Target, the folate-pathway enzyme 2-amino-4-hydroxy-6-hydroxymethyldihydropteridine pyrophosphokinase from Blochmannia: MERVWVSIGSNLLNPKQQADRAIWSLSKLPMTRLIDFSSYYRSLPLGDKNQPDFLNAIIILDTNLSPKGLLSHMQYIERKQGRARRSRDSLIWQPRTLDLDILLFGKYFTYSTELTIPHHGLLNREFVLYPLMALDNNFIFPNGSVITDIVKTVPKNDLDFWQE
Starting binder, a 69-residue minibinder: DWERELERFRRALERAAEADDIDEAFDAFYEGYNSAPDPIALLRDLPFDEKEGVLRRLGFEAFGLAILR

A model of the two together, with the target as the first chain:
């Protein structure tokens, strides 16, 4: 099995419920085991300020799925949770109720239009770094950097725990 | 009643294989997978030729399929 770190993001229609469902679905993936998950965090939206705040969390899995196989199942989870919310109209550009991203997949490196591992946001997003540090305050990134040093280089941007 | 569970799961995979839409295929797969008491063991006990095509469509690649042989 390979260890995988997955980020969860949601800013629509009861983000806590969306994240709870996503964790359950991830725990039920074939040939996959849920190892741990972080507390839920509230982060400010990037760009458009007229969006609700985001819920963010980090999930740790062990899996025997390939990176592309895992991505396919995760994309299904995203679409299924979006379908449950979707109006009768078929929208090409529906709102994101759930974002799931592979941050790291074992020691794998890959660059493609479909999948980039390590994730490009791994080292520069407070809503990734702080939950990850809470899960493992001794975490070492693939480039050898230590998480406690990396978090000092990134503004916290009023990141806080999800207020449920 | 292993034989009953195996037949139920076989029918779920058949529905997944017959689905025109990938999301319908995933729906059928997970309906069977999540209702099964031991879905990995059931997958191993199915003949490989009955599961290979649908599992490839659903993102089980060479290594994942080899485990289920």
């Amino acid at each position: 099995m390979e260890r995988v770190w997955v980020s969860i993001g949601s800013n629509l229609l009861n983000p806590k419920q969306q994240a709870d469902r996503a964790i359950w679905s991830l725990s039920k993936l074939p040939m996959t085991r849920l190892i741990d998950f972080s507390s839920y965090y509230r982060s400010l939206p990037l760009g458009d300020k007229n969006q609700p705040d985001f819920l963010n969390a980090i999930i740790i899995l062990d899996t025997n799925l390939s990176p592309k196989g895992l991505l396919s199942h995760m994309q299904y989870i995203e679409r299924k949770q979006g379908r449950a919310r979707r109006s009768r109209d078929s929208l090409i550009w529906q709102p994101r109720t759930l974002d799931l991203d592979i941050l790291l997949f074992g020691k794998y490196f890959t660059y493609s239009t479909e999948l980039t591992i390590p994730h490009h946001g791994l080292l520069n997003r407070e809503f990734v770094l702080y939950p990850l540090m809470a899960l493992d305050n001794n975490f070492i990134f693939p480039n050898g950097s230590v998480i406690t040093d990396i978090v000092k280089t990134v503004p916290k941007n009023d990141l806080d725990f999800w207020q449920e | 009643d292993w034989e009953r569970e195996l037949e139920r799961f076989r029918r779920a995979l058949e529905r997944a294989a017959e689905a025109d839409d990938i999301d319908e295929a995933f729906d059928a797969f997970y309906e069977g997978y999540n209702s099964a008491p031991d879905p990995i063991a059931l997958l191993r006990d199915l003949p490989f030729d009955e599961k290979e095509g649908v599992l490839r469509r659903l993102g089980f690649e060479a290594f994942g399929l080899a485990i289920l042989r």

The target enzyme attaches pyrophosphate to a pterin, a step on the way to folate. Everything below, structures and outcomes alike, is computed by a structure prediction model; none of it has been tested at the bench.

The site on the target has three parts. One is a helical stretch that offers Ser72, His73 and Tyr76, then the positively charged Arg79 and Arg83. Next to it is a loop with Leu29, Pro30 and Met31, a mostly greasy patch. The third is another loop, with Asn64, Leu65 and Ser66.

The starting binder meets this surface mainly with its second helix. There, Asp23 and Asp27 form salt bridges with the target's arginines, Phe26 and Tyr30 lie against His73 and Tyr76, and Phe29, Tyr30 and Tyr33 cover Pro30. Further along the binder, the backbone of Leu58 hydrogen-bonds to His73, Phe60 sits on Pro30, Met31 and Leu65, and Glu61 hydrogen-bonds to Ser66. Phe63 and Ile67, on the last helix, reach Asn64, and Ile67 also touches Met31.

The first variant puts valine in place of Phe26 and tryptophan in place of Asp27, both on the binder's second helix. It is predicted to bind much worse, so the starting design stays the best design so far. Phe26 had covered the target's Ser72, His73 and Tyr76, while Asp27 had hydrogen-bonded to Tyr76 and paired with Arg83. The model can't place the variant with confidence, so its new contacts can't be read. Tryptophan has no negative charge to offer Arg83, which probably hurts, but the two changes came together and their shares can't be separated.

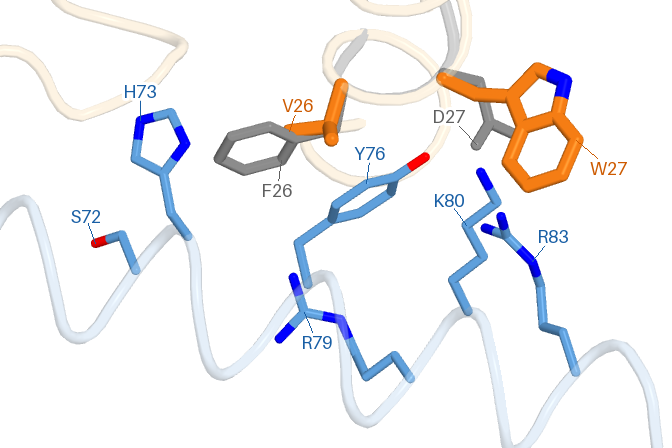
Valine in place of Phe26 and tryptophan in place of Asp27, laid onto the earlier design's pose, with old side chains gray, new ones orange and the target's Ser72, His73, Tyr76, Arg79, Lys80 and Arg83 blue. Here and below, any dashes link polar atoms that lie close in one sampled model; the description keeps to bonds found in a majority of the models.

The next variant has lysine in place of Glu61, in a binder loop. The change is predicted to be very harmful, and the starting design is kept. Glu61 hydrogen-bonds to the target's Ser66 and rests against it; with lysine, the model finds no arrangement it trusts. Lysine swaps a negative charge for a positive one, and that reversal is a likely reason.

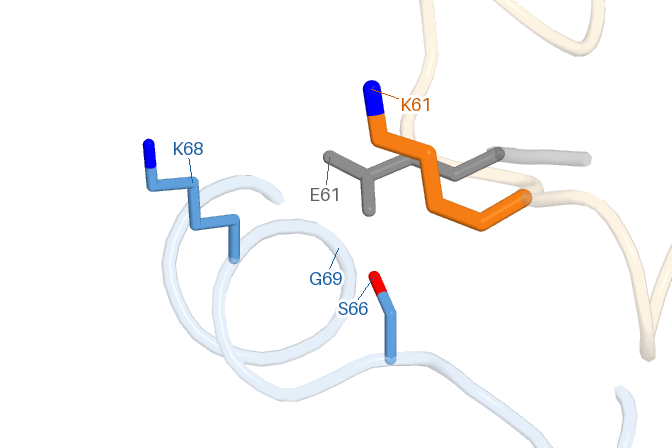
Lysine in place of Glu61, near the target's Ser66, Lys68 and Gly69.

Isoleucine in place of the same Glu61 comes next. The predicted effect is again strongly negative, and the best design so far doesn't change. Isoleucine is close to glutamate in bulk but has no charge and can't hydrogen-bond through its side chain, so it can't replace the link to the target's Ser66. That loss of polarity may be what matters, though the variant's own pose is too uncertain to show it.

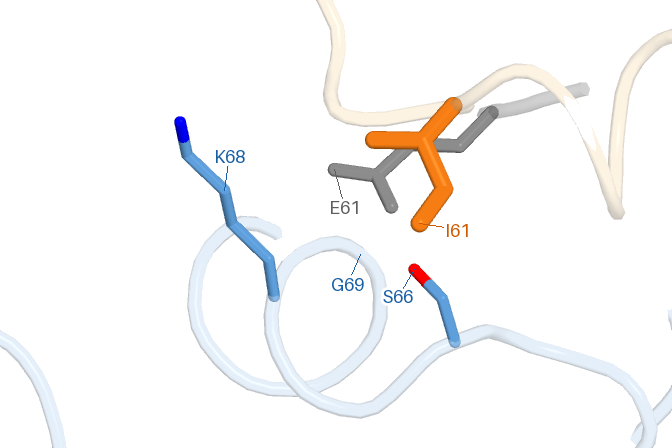
Isoleucine in place of Glu61, with the target's Ser66, Lys68 and Gly69.

Two residues earlier in the same loop, a variant has serine in place of Gly59. It is predicted to bind better, and it becomes the best design so far. Glycine has no side chain and made only slight contact with the target's Ser66 and Gly69. The serine hydrogen-bonds to the target's Ser72. A small polar side chain facing a polar residue is a plausible gain, and since this was the only change, the credit is its own.

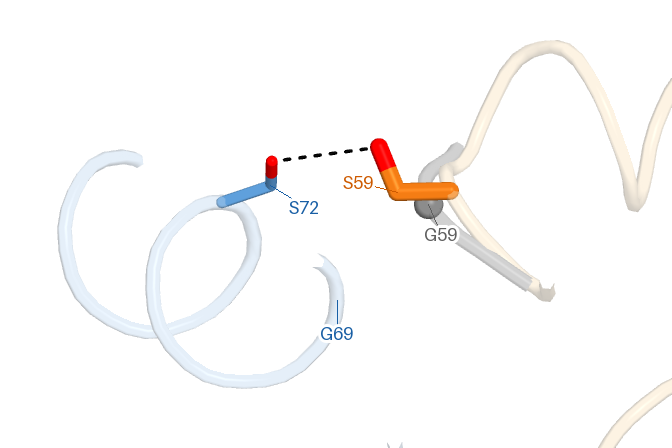
Serine in place of Gly59, beside the target's Gly69 and Ser72.

Building on that serine, another variant has alanine in place of Glu61. It is predicted to weaken binding greatly, and the design with Ser59 stays in front. Glu61's hydrogen bond to the target's Ser66 disappears, leaving alanine with only a glancing touch there. Elsewhere, the binder's Asp27 loses its salt bridge with Arg83. Alanine is too short and too nonpolar to do glutamate's job, which probably explains the local loss; why the distant salt bridge goes too isn't clear from the contacts.

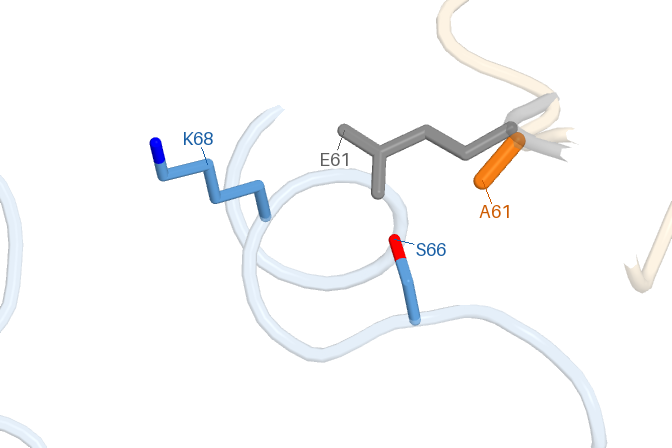
Alanine in place of Glu61, with the target's Ser66 and Lys68.

Phenylalanine in place of Tyr33, on the binder's second helix, removes a single hydroxyl group. Predicted binding is weaker, though not drastically so, and the change is not carried forward. Both side chains lie against the target's Pro30, so the ring keeps its place. What goes missing is the neighboring contact between the binder's Phe29 and Pro30. The contacts don't show what the hydroxyl was doing.

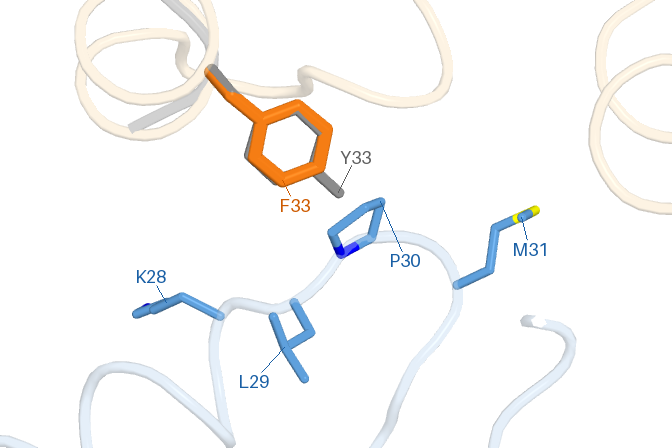
Phenylalanine in place of Tyr33, near the target's Lys28, Leu29, Pro30 and Met31.

A double variant has tyrosine in place of Asp27 and glutamine in place of Tyr30, one helical turn apart. It is predicted to bind much worse than the best design so far, which remains as it was. Asp27 had bonded with the target's Tyr76 and Arg83; Tyr30 had covered Pro30, His73 and Tyr76 and hydrogen-bonded to His73. The model has no firm pose for the pair. The variant gives up a negative charge at one position and an aromatic ring at the other, and either loss could be costly.

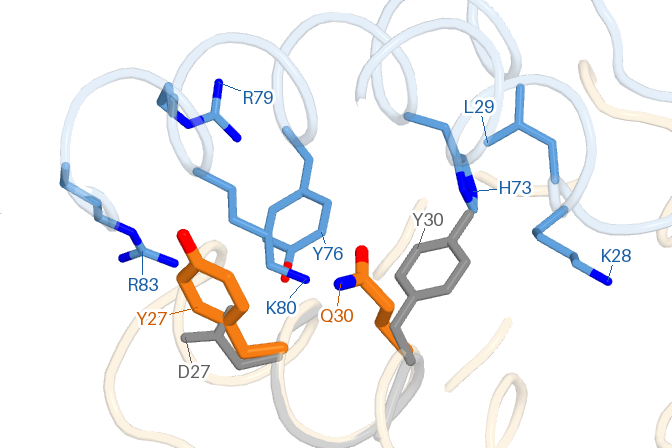
Glutamine in place of Tyr30 and tyrosine in place of Asp27, laid onto the earlier design's pose, with the target's Lys28, Leu29, His73, Tyr76, Arg79, Lys80 and Arg83.

Tyr33 is changed again, this time to arginine. The change is predicted to be very harmful, and Tyr33 stays. The tyrosine ring had rested on the target's Pro30, and the arginine variant can't be placed confidently. A long, charged side chain is probably a poor substitute for an aromatic ring against a proline.

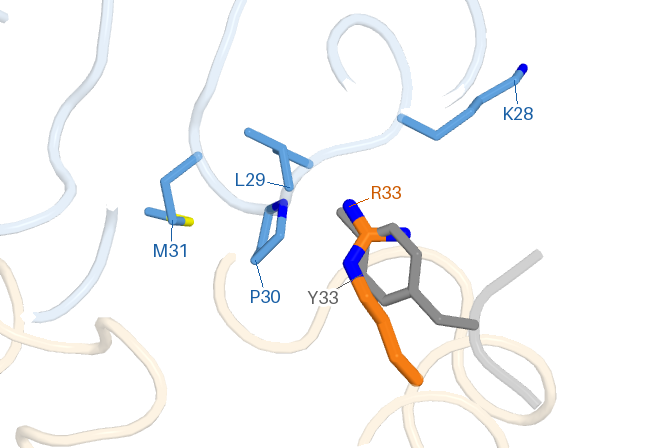
Arginine in place of Tyr33, with the target's Lys28, Leu29, Pro30 and Met31.

The next variant combines glutamate in place of Asp23, on the second helix, with alanine in place of Leu68, on the last one. Predicted binding is much weaker, and neither change is kept. Asp23 forms a salt bridge with the target's Arg79, and Leu68 touches Met31. Glutamate keeps the charge but is longer, while alanine gives up most of leucine's greasy bulk. With no trustworthy pose and two changes at once, the contacts can't say which is to blame.

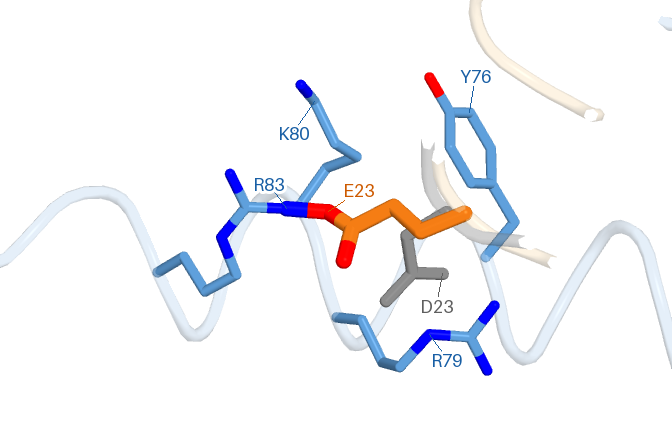
Glutamate in place of Asp23, near the target's Tyr76, Arg79, Lys80 and Arg83.

Asp23 becomes arginine in another variant, which also has glutamine in place of Phe26. It is predicted to be far worse than the best design so far, which is unchanged. Arginine at position 23 would bring a positive charge to the target's already positive Arg79, a likely source of repulsion. Glutamine, for its part, lacks the aromatic ring that had covered Ser72, His73 and Tyr76. The pose is again uncertain, and the two effects can't be told apart.

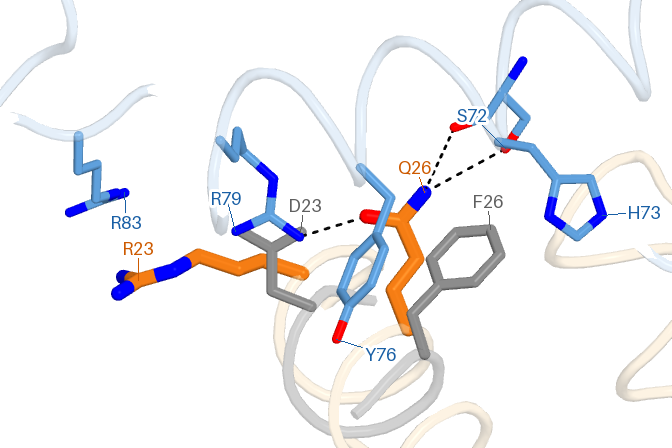
Glutamine in place of Phe26 and arginine in place of Asp23, with the target's Ser72, His73, Tyr76, Arg79 and Arg83.

Serine in place of Asp27 and leucine in place of Phe60 are tried together. The predicted effect is strongly negative, and the best design so far holds. This time the contacts can be read. Serine only grazes the target's Tyr76 and has no salt bridge with Arg83, as expected of a short side chain without a charge. Leucine still covers Pro30 and His73 but no longer reaches Met31 or Leu65. The binder's Asp23 picks up a contact with Tyr76, yet Glu61 loses its hydrogen bond to Ser66, and Ile67 loses Met31 and Asn64. The damage is broad, and neither change can be held solely responsible.

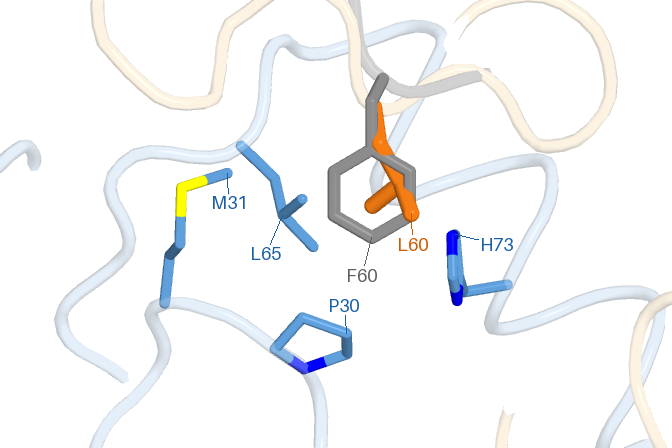
Leucine in place of Phe60, over the target's Pro30, Met31, Leu65 and His73.

Both aromatic residues facing the target's His73 and Tyr76 change in the next variant, with isoleucine in place of Phe26 and serine in place of Tyr30. It is predicted to bind much worse, and both aromatics are retained. Together they had covered Ser72, His73, Tyr76 and Pro30, with Tyr30 also hydrogen-bonding to His73. The model can't settle on a pose without them. Losing two rings at once is a reasonable explanation, though not one that separates the two positions.

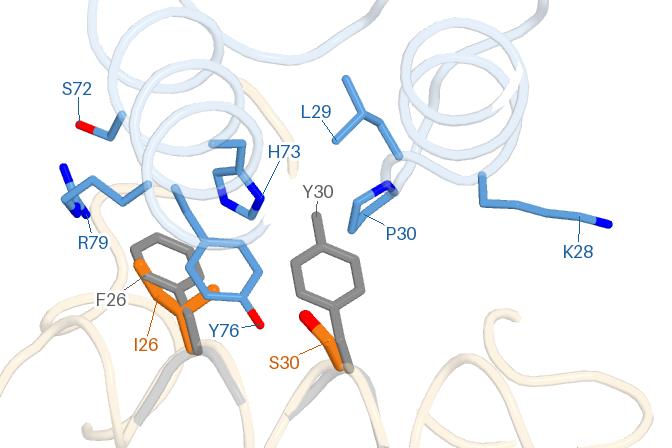
Serine in place of Tyr30 and isoleucine in place of Phe26, laid onto the earlier design's pose, with the target's Lys28, Leu29, Pro30, Ser72, His73, Tyr76 and Arg79.

Away from the second helix, a variant has lysine in place of Ala12, on the first helix, and methionine in place of Ile40, on the third. It is predicted to bind better and becomes the best design so far. Position 12 has no steady contact with the target before or after. At position 40, isoleucine only brushed the target's Met31, whereas methionine rests on both Pro30 and Met31. A longer, flexible, greasy side chain may suit this greasy loop, but the two changes were never tested apart.

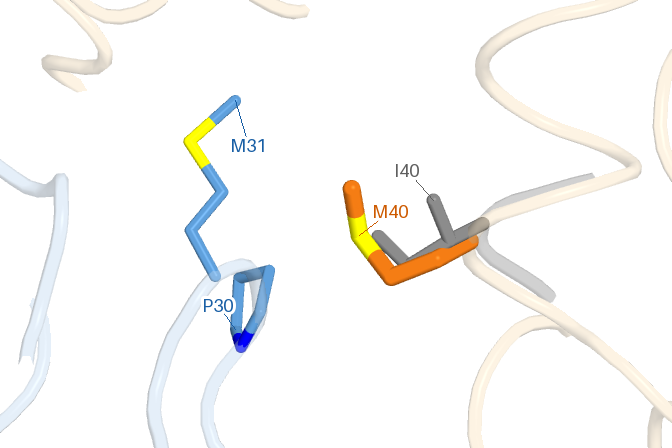
Methionine in place of Ile40, against the target's Pro30 and Met31.

With Lys12 and Met40 now in place, tryptophan replaces Tyr30. The change is predicted to be very harmful, and Tyr30 remains. Tryptophan is aromatic too, but it is bulkier and lacks tyrosine's hydroxyl. Tyr30's contacts with the target's Pro30, His73 and Tyr76, including the hydrogen bond to His73, can't be traced in the uncertain new pose. The extra size is one likely problem.

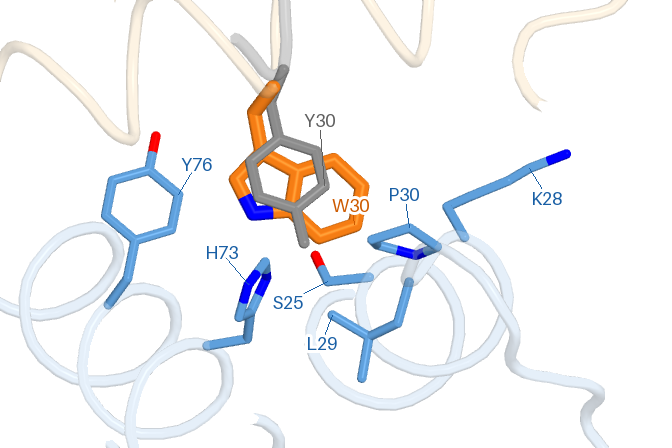
Tryptophan in place of Tyr30, laid onto the earlier design's pose, with the target's Ser25, Lys28, Leu29, Pro30, His73 and Tyr76.

Next door, another variant has tryptophan in place of Phe29. It too is predicted to weaken binding greatly, and the best design so far is unchanged. Phe29 lies against the target's Pro30, a modest contact on paper. The model isn't confident where the tryptophan variant sits. Tryptophan is larger than phenylalanine, so a lack of room is a fair guess, but no more than that.

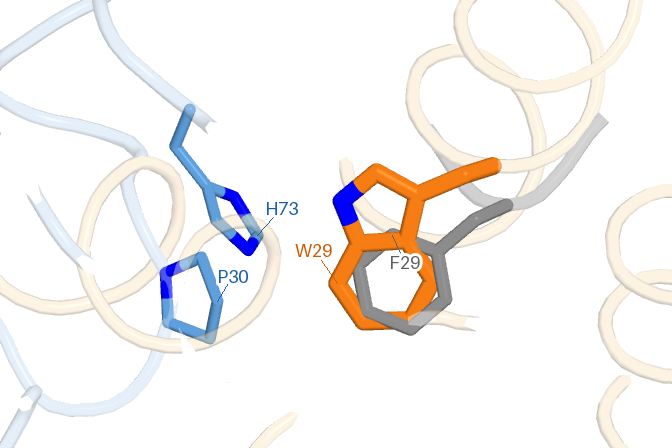
Tryptophan in place of Phe29, laid onto the earlier design's pose, with the target's Pro30 and His73.

Position 40 is revisited with phenylalanine in place of Met40, along with valine in place of Leu68. This variant is predicted to bind much worse, so Met40 and Leu68 stay. Met40 had covered the target's Pro30 and Met31, and Leu68 had touched Met31. Phenylalanine is a stiffer greasy side chain, and valine is a smaller one than leucine. Either could upset the fit against this loop, and without a reliable pose there is no way to choose between them.

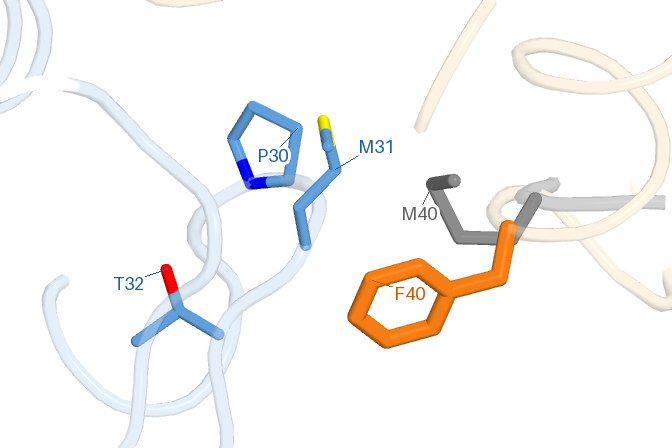
Phenylalanine in place of Met40, near the target's Pro30, Met31 and Thr32.

The following variant has serine in place of Glu5, on the first helix, and aspartate in place of Glu61. It is predicted to bind better and becomes the best design so far. Position 5 has no steady contact with the target in either version. At position 61, glutamate and aspartate both rest against the target's Ser66, so the contacts don't explain the gain. Aspartate does keep the negative charge in a shorter side chain, which at least fits the earlier losses with lysine, isoleucine and alanine.

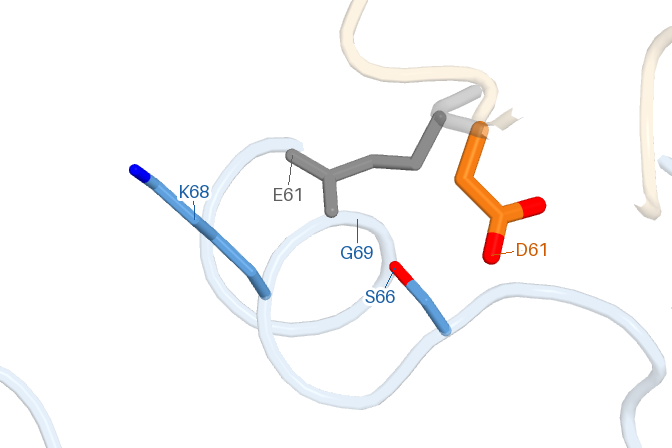
Aspartate in place of Glu61, with the target's Ser66, Lys68 and Gly69.

On the second helix, glutamate takes the place of Asp27, a change that adds length and keeps the charge. Predicted binding is much weaker, and Asp27 is kept. Aspartate hydrogen-bonds to the target's Tyr76, rests on it and pairs with Arg83. Glutamate manages only a faint touch on Tyr76, and the salt bridge is gone. Charge alone is evidently not enough in this model; the longer side chain probably doesn't fit the same spot.

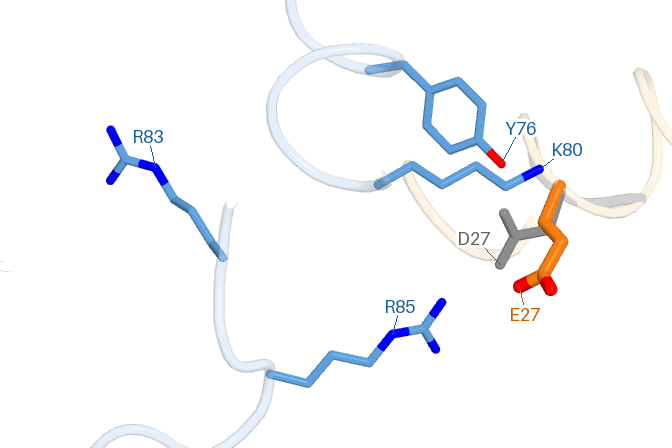
Glutamate in place of Asp27, with the target's Tyr76, Lys80, Arg83 and Arg85.

Isoleucine in place of Tyr30 is tried on its own. The predicted effect is strongly negative, and the best design so far stands. Isoleucine is greasy, but it has neither a ring to lay against the target's Pro30, His73 and Tyr76 nor a hydroxyl to hydrogen-bond with His73. That double loss is the likely reason, although the model gives no dependable pose to confirm it.

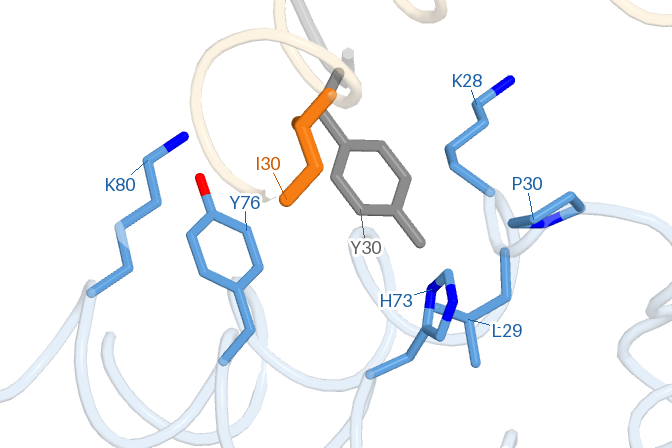
Isoleucine in place of Tyr30, laid onto the earlier design's pose, with the target's Lys28, Leu29, Pro30, His73, Tyr76 and Lys80.

The best design overall is therefore the one with Ser5 and Asp61, which also carries Lys12, Met40 and Ser59. It is predicted to bind far better than the starting design, and the model is confident in its interface.

Final binder: DWERSLERFRRKLERAAEADDIDEAFDAFYEGYNSAPDPMALLRDLPFDEKEGVLRRLSFDAFGLAILR

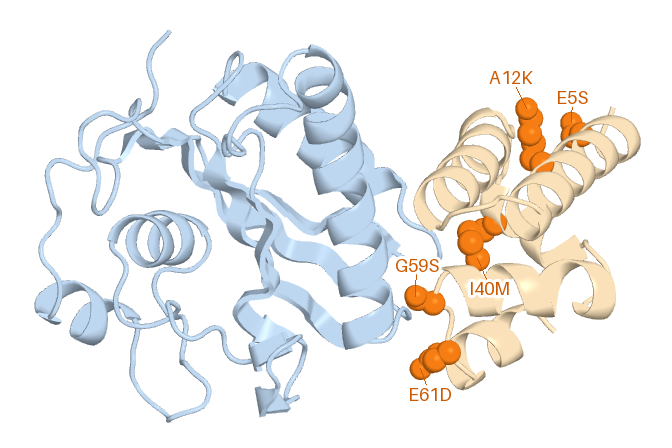
The whole final complex, with the target in pale blue, the binder in pale orange and the side chains that differ from the start as orange spheres.

What does this target want from a binder? Above all, the predictions favor a helix that sets acids against the arginines and aromatic rings against His73, Tyr76 and Pro30. At binder position 27 they favor aspartate specifically. Glutamate fails there on its own, and tryptophan, tyrosine and serine fail in company with other changes. Position 23 also appears to want aspartate, facing Arg79 and Arg83, though both alternatives were tested only in pairs.

Position 30 favors tyrosine, which offers a ring and a hydrogen bond to His73; neither the larger tryptophan nor the ringless isoleucine replaces it. Tyrosine is also preferred at position 33, where phenylalanine costs something and arginine far more. Phenylalanine is favored at position 29 over tryptophan. It probably suits position 26 as well, but valine, glutamine and isoleucine were all tried there alongside a second change.

Around the target's loops, the predictions favor a small polar serine at position 59, within reach of Ser72, and an acid at position 61, beside Ser66. Aspartate may be better than glutamate there, but it arrived together with Ser5. Methionine looks useful at position 40, over Pro30 and Met31, with the caveat that Lys12 came with it. Phe60 and Leu68 are best left alone until their replacements are tested singly.

The things to avoid, on this evidence, are positive or greasy side chains at position 61, positive charge facing the target's arginines, and extra bulk on the crowded second helix. Keeping the right kind of chemistry isn't always enough, either: at position 27, one added carbon is predicted to undo much of the binding.